The starting design is a 79-residue minibinder that rests two strands, a loop and a helix against its target, a HicB family antitoxin of a type II toxin-antitoxin system from Bacteroidota.

Target sequence: MKSAHILNGDWKEGRSSIKTTLSIIVFEEDENYVMYCPALDLSGYGKDENEAYESFKVVLDEYFRYTTNKDTLKIDLKSLGWHVPKSKQKKASPPSMQHLLSTNDNFCRIFNDHAYKKIDKSFDIPALA

Starting binder sequence: PPRRIANLDVTAIAPGRVRAALSKEDGTPLLTFKESTEKIGLIAAVARRVAGPDTEIRVIARNEAARETARRLREALAQ

The two are predicted to dock like this:
């Protein structure tokens, strides 16, 4: 079975992708902005919201490239609480925010300690299976 | 020395968490992000992607608690 790391550099090349909606928690820290995705436990950081979001997109893109090249994405998503279906025709789905509050200590800390806003964004993720 | 040098400043901000700030040698900021210290490979991969293939990345620990993470990042980047 062909894997994404065979294609080097671009995880989307030769791979199907599926759009999924992820919640991003936006909060301020020391006069900077953080864009945090609890479902993936990934963050971006910048002096304003735009810069923080661009930072997050770089981290996210590299996360998918890194994990597909190492063939660890499915295992990592399962450890983060995602439902990863056996069939390519079904979408992987992120855990609920309630589930994440109980299982992700970093998210629980942010949720309890900061004023934040939540935004929902659609992202392409690799098709799994 | 390499034609380009980038600095990766690492600050421990909580147990198991660092802020990583990548900048050009002259201090121009390129990218800052936060990540688990369990994800050394990802942090190194992000830094390489942003700095580019012909750039040496110097890792600098900004507080005592970040020294081990910086050491591990230097090892990962030397690969």
């Amino acid at each position: 079975m062909k894997s994404a790391h065979i294609l080097n550099g671009d995880w989307k090349e030769g791979r199907s992708s599926i759009k999924t909606t992820l919640s991003i928690i936006v909060f301020e820290e020391d006069e900077n902005y953080v864009m945090y995705c609890p479902a993936l436990d990934l963050s971006g950081y910048g002096k304003d919201e735009n810069e923080a979001y661009e930072s997050f997109k770089v981290v996210l893109d590299e996360y998918f490239r890194y994990t597909t090249n190492k063939d660890t994405l499915k295992i990592d998503l399962k450890s983060l609480g995602w439902h990863v279906p056996k069939s390519k025709q079904k979408k992987a789905s992120p855990p609920s925010m309630q589930h994440l509050l109980s299982t992700n200590d970093n998210f629980c800390r942010i949720f309890n300690d900061h004023a934040y806003k939540k935004i929902d964004k659609s992202f392409d993720i690799p098709a799994l299976a | 020395p390499p034609r380009r040098i980038a600095n990766l400043d690492v600050t421990a901000i909580a147990p198991g968490r660092v802020r990583a700030a990548l900048s050009k040698e002259d201090g121009t900021p390129l990218l800052t992000f936060k990540e688990s210290t369990e994800k050394i490979g990802l942090i190194a991969a992000v830094a390489r992607r942003v700095a580019g293939p012909d750039t040496e990345i110097r890792v600098i620990a900004r507080n005592e608690a970040a020294r081990e993470t910086a050491r591990r990042l230097r090892e990962a980047l030397a690969q």

All structures and binding outcomes described here are computational estimates, with no measurement behind them.

On the binder's second strand, Arg17 forms a salt bridge with target Asp41 and touches target Asn106, while Arg19 lies against target Tyr45. Thr32 and Lys34 of the binder's third strand meet the same tyrosine, and the lysine also pairs with target Glu29. Binder Leu31 and Phe33 cover a helical patch of target Ser55, Val58 and Val59. From the binder's loop, Lys39 reaches target Asp41, and its first helix gathers Leu42, Ala45, Val46 and Arg49 around target Glu62. Each step makes one or more swaps in the template, meaning the best binder so far, and is judged against it.

Step 1 combines T32I, L42V, V46H and R49D, and is predicted to impair binding severely. The variant cannot be placed reliably, so only the old contacts offer clues. Binder Leu42, Val46 and Arg49 all meet target Glu62 in the template, and an aspartate at 49 could turn a salt bridge into repulsion, though no swap can be singled out.

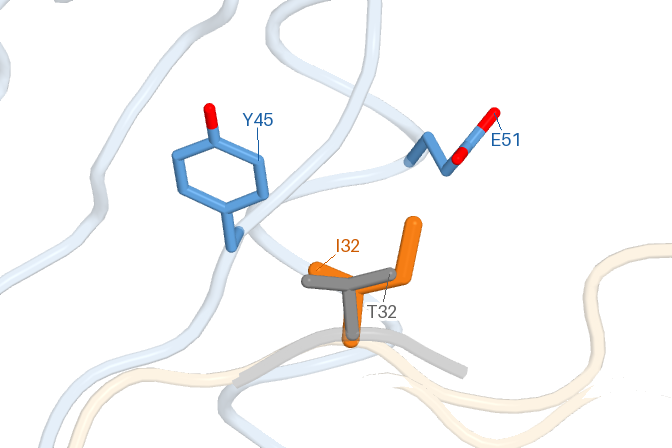
T32I beside target Tyr45 and Glu51, with the old side chain in gray, the new one in orange and target residues in blue. Each close-up shows one of several predicted models, with close polar atoms joined by dashes; the text goes by what most predictions agree on, which may be fewer bonds.

In step 2, V46M alone is expected to hurt greatly. The binder's valine sits against target Glu62, whereas the methionine variant finds no dependable position. A longer side chain may not fit between the two helices.

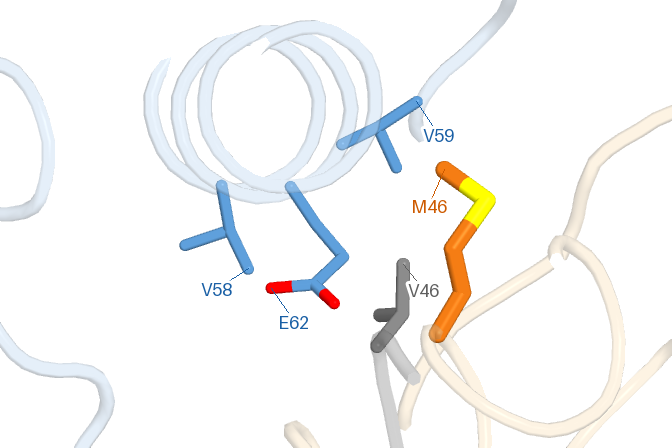
V46M with target Val58, Val59 and Glu62.

Step 3 tries A45R, which is predicted to impair binding. The binder's alanine touches target Glu62 and Tyr66. Arginine keeps the tyrosine contact and forms a salt bridge with the glutamate, but also comes close to target Arg65. Repulsion between the two positive charges may outweigh the new pairing.

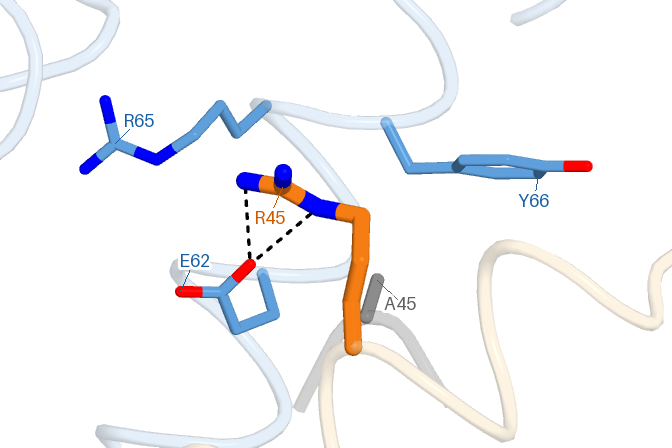
A45R among target Glu62, Arg65 and Tyr66.

With K39M, step 4 is expected to hurt badly. Binder Lys39 holds target Asp41 by both a salt bridge and a hydrogen bond to its backbone. Methionine has a similar reach but can supply neither, which may be why the modelled complex becomes uncertain.

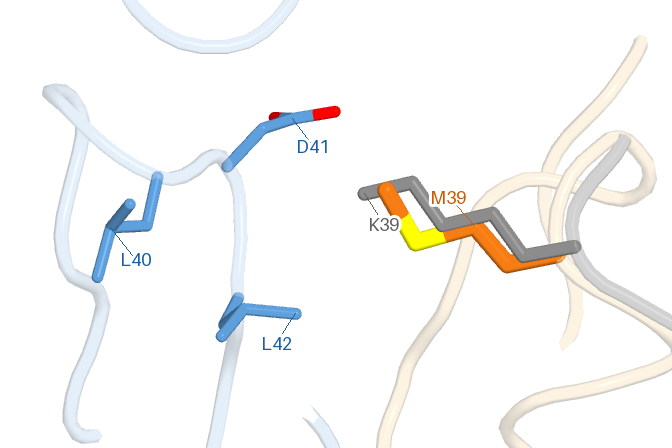
K39M next to target Leu40, Asp41 and Leu42.

L31Y, in step 5, is predicted to impair binding. The binder's leucine lies on target Ser55 and Val58, while the tyrosine meets target Ser43 and Val59 instead. The change of partners suggests that the larger ring cannot occupy the leucine's place.

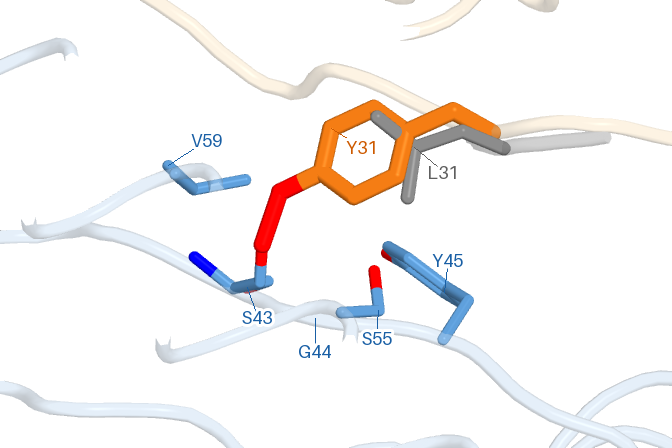
L31Y with target Ser43, Gly44, Tyr45, Ser55 and Val59.

Step 6 makes L31S, and this too is expected to hurt. Serine gives up the packing against target Ser55 and Val58 and finds no lasting contact elsewhere. Taken with the tyrosine result, this points to a preference for a medium-sized nonpolar side chain.

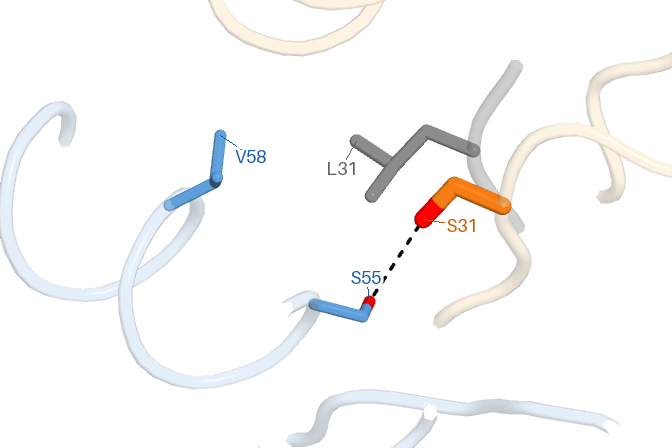
L31S near target Ser55 and Val58.

At step 7, V46A is predicted to impair binding sharply. Alanine lacks the branches that the binder's valine offers to target Glu62, and no reliable arrangement emerges. Since both a longer and a shorter residue fare poorly, the position appears to demand a close fit.

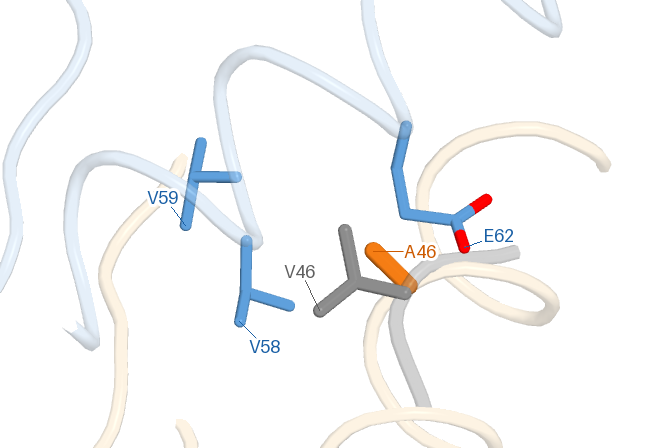
V46A facing target Val58, Val59 and Glu62.

Step 8 introduces T32F and is expected to leave binding about the same. Phenylalanine still lies against target Tyr45, but the threonine's backbone hydrogen bond with target Ser55 disappears. Packing between the rings may offset that loss. The swap is not kept.

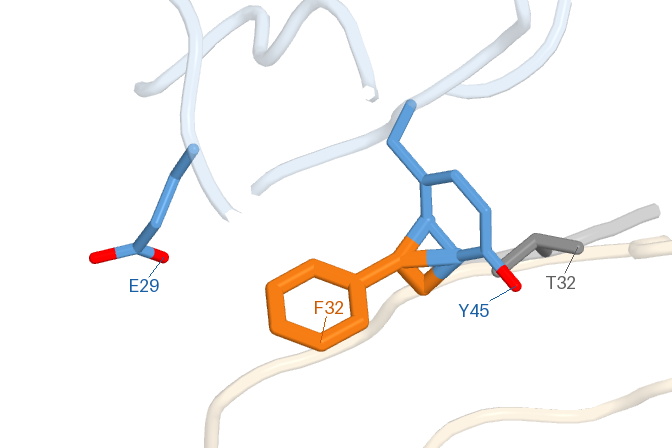
T32F alongside target Glu29 and Tyr45.

R19L, L31K, K34N and E35I come together in step 9 and are expected to hurt greatly, leaving the binder's position unresolved. In the template, binder Arg19 and Lys34 touch target Tyr45, and binder Glu35 only grazes target Asp41, Leu42 and Ser43. Losing the salt bridge to target Glu29 and putting a charge in place of binder Leu31 could both contribute.

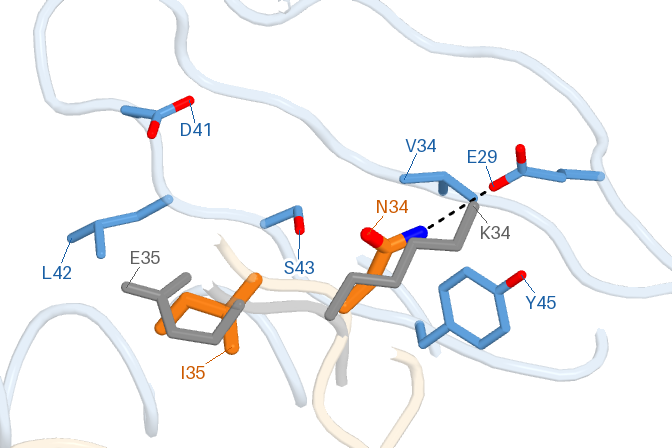
K34N and E35I with target Glu29, Val34, Asp41, Leu42, Ser43 and Tyr45.

Step 10 applies F33Y, K34R, A45E and R49P, a set predicted to impair binding heavily. No trustworthy complex results, and several causes are plausible. Binder Phe33 gains a hydroxyl near the nonpolar target Val59, and the new glutamate would face target Glu62. Proline removes binder Arg49's salt bridge and tends to disrupt helices.

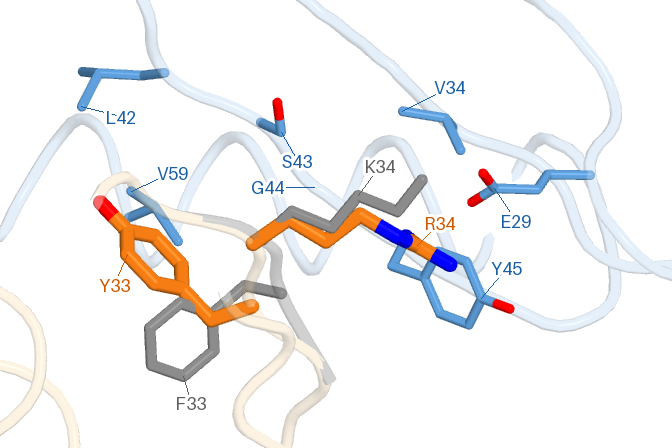
K34R and F33Y amid target residues including Glu29, Tyr45 and Val59.

In step 11, K39N is expected to hurt severely, and the variant has no convincing placement. Asparagine can donate hydrogen bonds, but it is neutral and shorter than the lysine that reaches target Asp41. Together with the methionine result, this suggests that the binder's loop needs length and positive charge here.

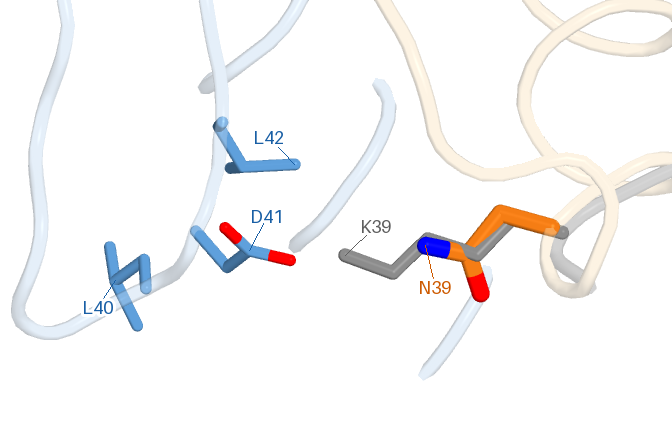
K39N beside target Leu40, Asp41 and Leu42.

Step 12 makes P53E, which is predicted to improve binding. Neither proline nor glutamate at this binder loop position keeps a contact with the target, although binder Val46 now also touches target Val59. The effect may be indirect, as local contacts do not explain it. The variant becomes the template.

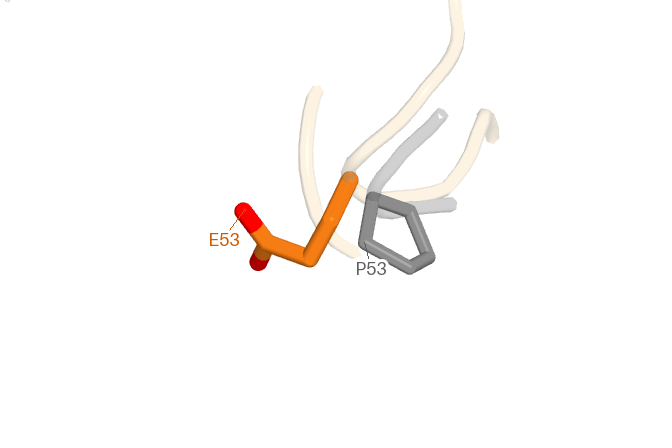
P53E, with no target residue close enough to be drawn.

Step 13 groups R19M, L31A, A45N and V46Y, and is expected to hurt badly. The replaced residues pack against target Tyr45, Ser55, Val58, Val59 and Glu62, and the variant cannot be positioned with confidence. A bulky ring at binder position 46 is a reasonable suspect given the earlier swaps there, but its effect is not isolated.

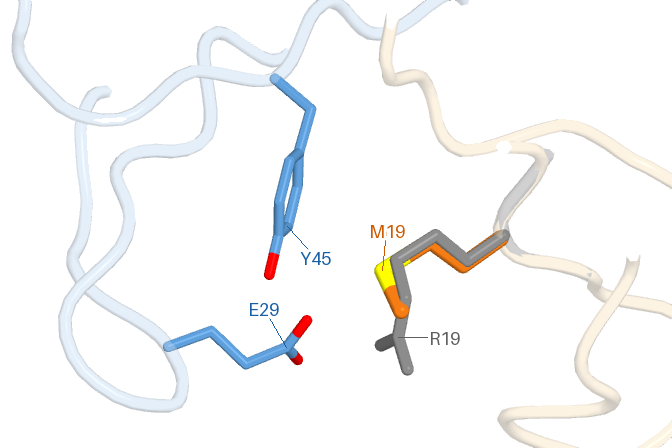
R19M near target Glu29 and Tyr45.

K39R, the swap in step 14, is expected to help. Where lysine engages target Asp41, arginine hydrogen-bonds to the backbone of both target Leu40 and Asp41 and moves the salt bridge to target Asp76. Its broad guanidinium group probably suits the site by serving several acceptors at once. The gain comes even though binder Glu35 loses contact with target Leu42 and Ser43 and approaches the like charge of target Asp41. Arg39 joins the template.

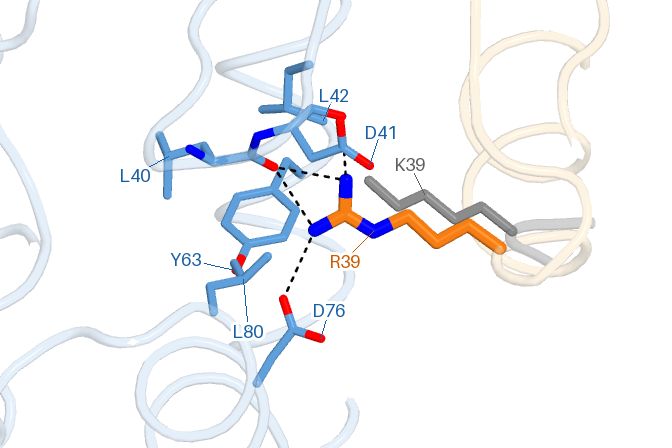
K39R with target Leu40, Asp41, Leu42, Tyr63, Asp76 and Leu80.

For A65D in step 15, predicted binding is essentially unchanged. The position lies on the binder's second helix, where neither alanine nor aspartate consistently touches the target. The template keeps its alanine.

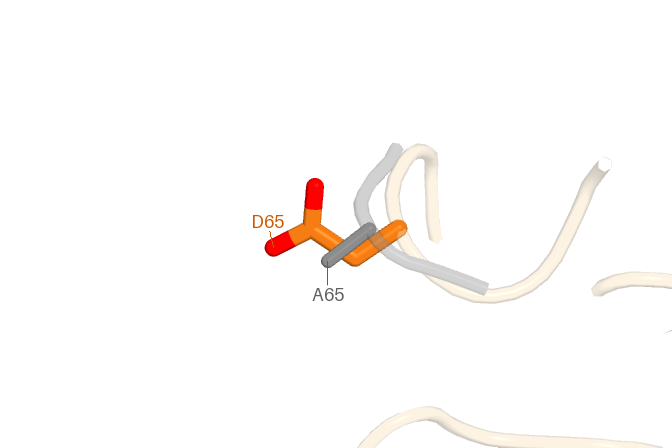
A65D, with no target residue in drawing range.

Step 16 tries A45S and is expected to make little difference. Serine preserves the alanine's packing against target Glu62 and Tyr66 and adds a hydrogen bond to the glutamate. That bond may only repay the cost of taking a hydroxyl out of water. The swap is not carried forward from this step.

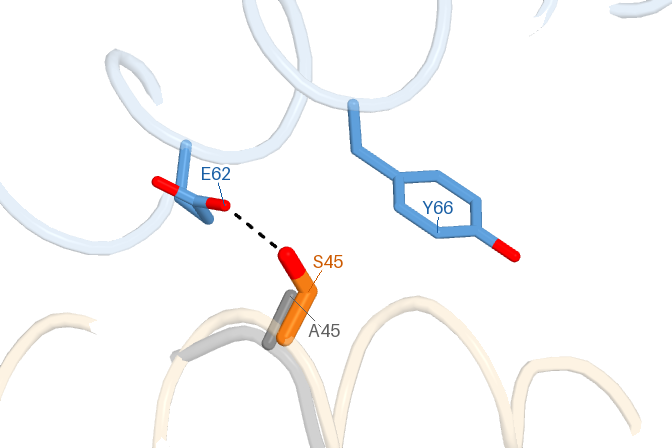
A45S against target Glu62 and Tyr66.

A14Y, R39I, G41M and V46Y make up step 17, which is predicted to impair binding greatly and yields no reliable complex. Binder Ala14 and Gly41 only brush target Arg109 and Tyr66, respectively, and larger residues might crowd them. Isoleucine cannot reproduce binder Arg39's polar bonds, and the sensitive binder Val46 is replaced again, so the loss may have several sources.

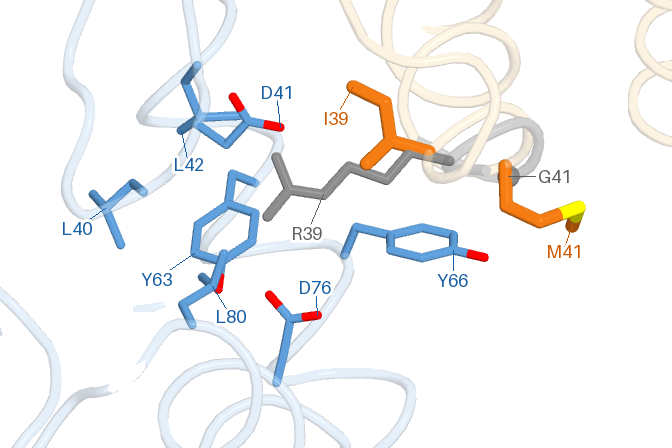
R39I and G41M among target residues including Asp41, Tyr66 and Asp76.

Step 18 combines I13N, A20V, K34I and A45S, and is predicted to improve binding. Binder Asn13 hydrogen-bonds to target Glu29, where isoleucine had no stable contact, and binder Val20 newly grazes target Tyr45. Binder Ile34 keeps the packing against target Val34 and Tyr45 but loses the salt bridge to target Glu29 and a backbone hydrogen bond with target Ser43. Binder Ser45 again bonds to target Glu62.

Elsewhere, binder Ala14 settles against target Arg109 and binder Arg19 pairs with target Asp30, while binder Val46 leaves target Val59. New polar contacts may free position 34 to be purely nonpolar. A45S was neutral alone, and none of the other swaps can be credited separately. All four enter the template.

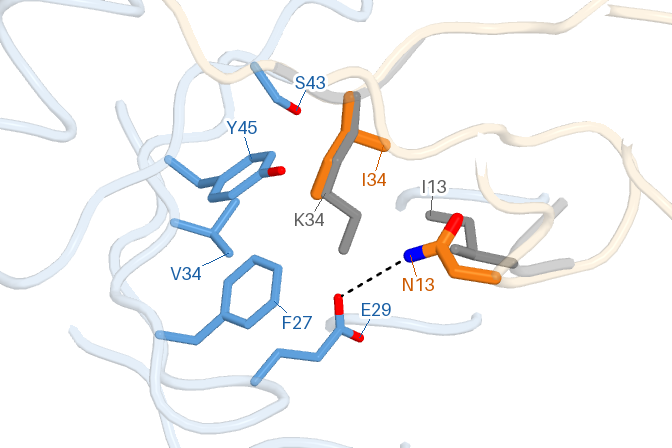
K34I and I13N with target Phe27, Glu29, Val34, Ser43 and Tyr45.

In step 19, V20Q is expected to hurt. Glutamine loses the valine's light touch on target Tyr45, and other contacts shift. Binder Ala14, Arg17 and Ile34 lose their links to target Arg109, Asp41 and Val34, respectively, while binder Arg19 and Glu35 gain hydrogen bonds to target Tyr45 and Ser43. Valine, which favors strands, may help hold the binder's sheet in position, and it stays.

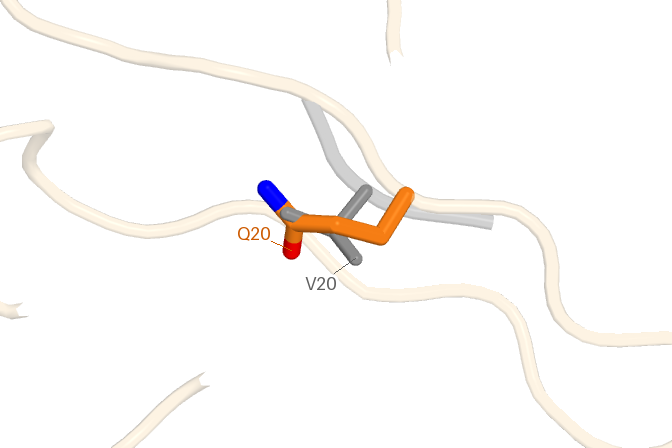
V20Q, with no target residue near enough to show.

The best design overall is the template from step 18, carrying I13N, A20V, K34I, K39R, A45S and P53E. Its modelled interface is confident, and it is predicted to bind far better than the starting design.

Final binder sequence: PPRRIANLDVTANAPGRVRVALSKEDGTPLLTFIESTERIGLIASVARRVAGEDTEIRVIARNEAARETARRLREALAQ

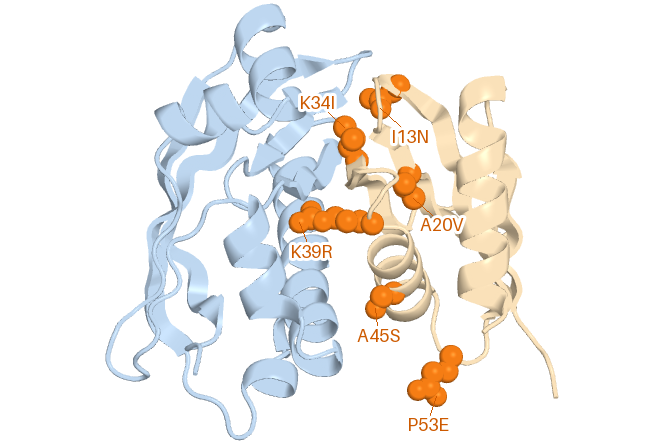
The whole final complex, with the target in pale blue, the binder in pale orange and side chains that differ from the start as orange spheres.

The predictions favor a binder that covers the target's Tyr45 strand and the neighboring helix with nonpolar side chains: leucine at binder position 31, phenylalanine at 33 and, in the company of Asn13 and Val20, isoleucine at 34. Binder Thr32 pairs backbone to backbone with target Tyr45, and the position tolerated an aromatic ring. Around this patch, the target's acidic residues take hydrogen-bond donors and positive charges, with binder Asn13 and Arg19 at target Glu29, Arg19 also at target Asp30, and binder Arg17 at target Asp41. Arginine is the preferred residue at binder position 39, where it reaches both the target backbone and target Asp76.

On the binder's helix, the favored pattern is Leu42 against target Tyr63 and Tyr66, a small alanine or serine at 45, valine at 46 and Arg49 paired with target Glu62. Glutamate is preferred to proline at binder position 53, for reasons that remain unclear. The predictions argue against neutral residues at binder position 39, a change of size at 46, serine or tyrosine at 31, glutamine at 20, and an arginine at 45, which brings a positive charge close to target Arg65.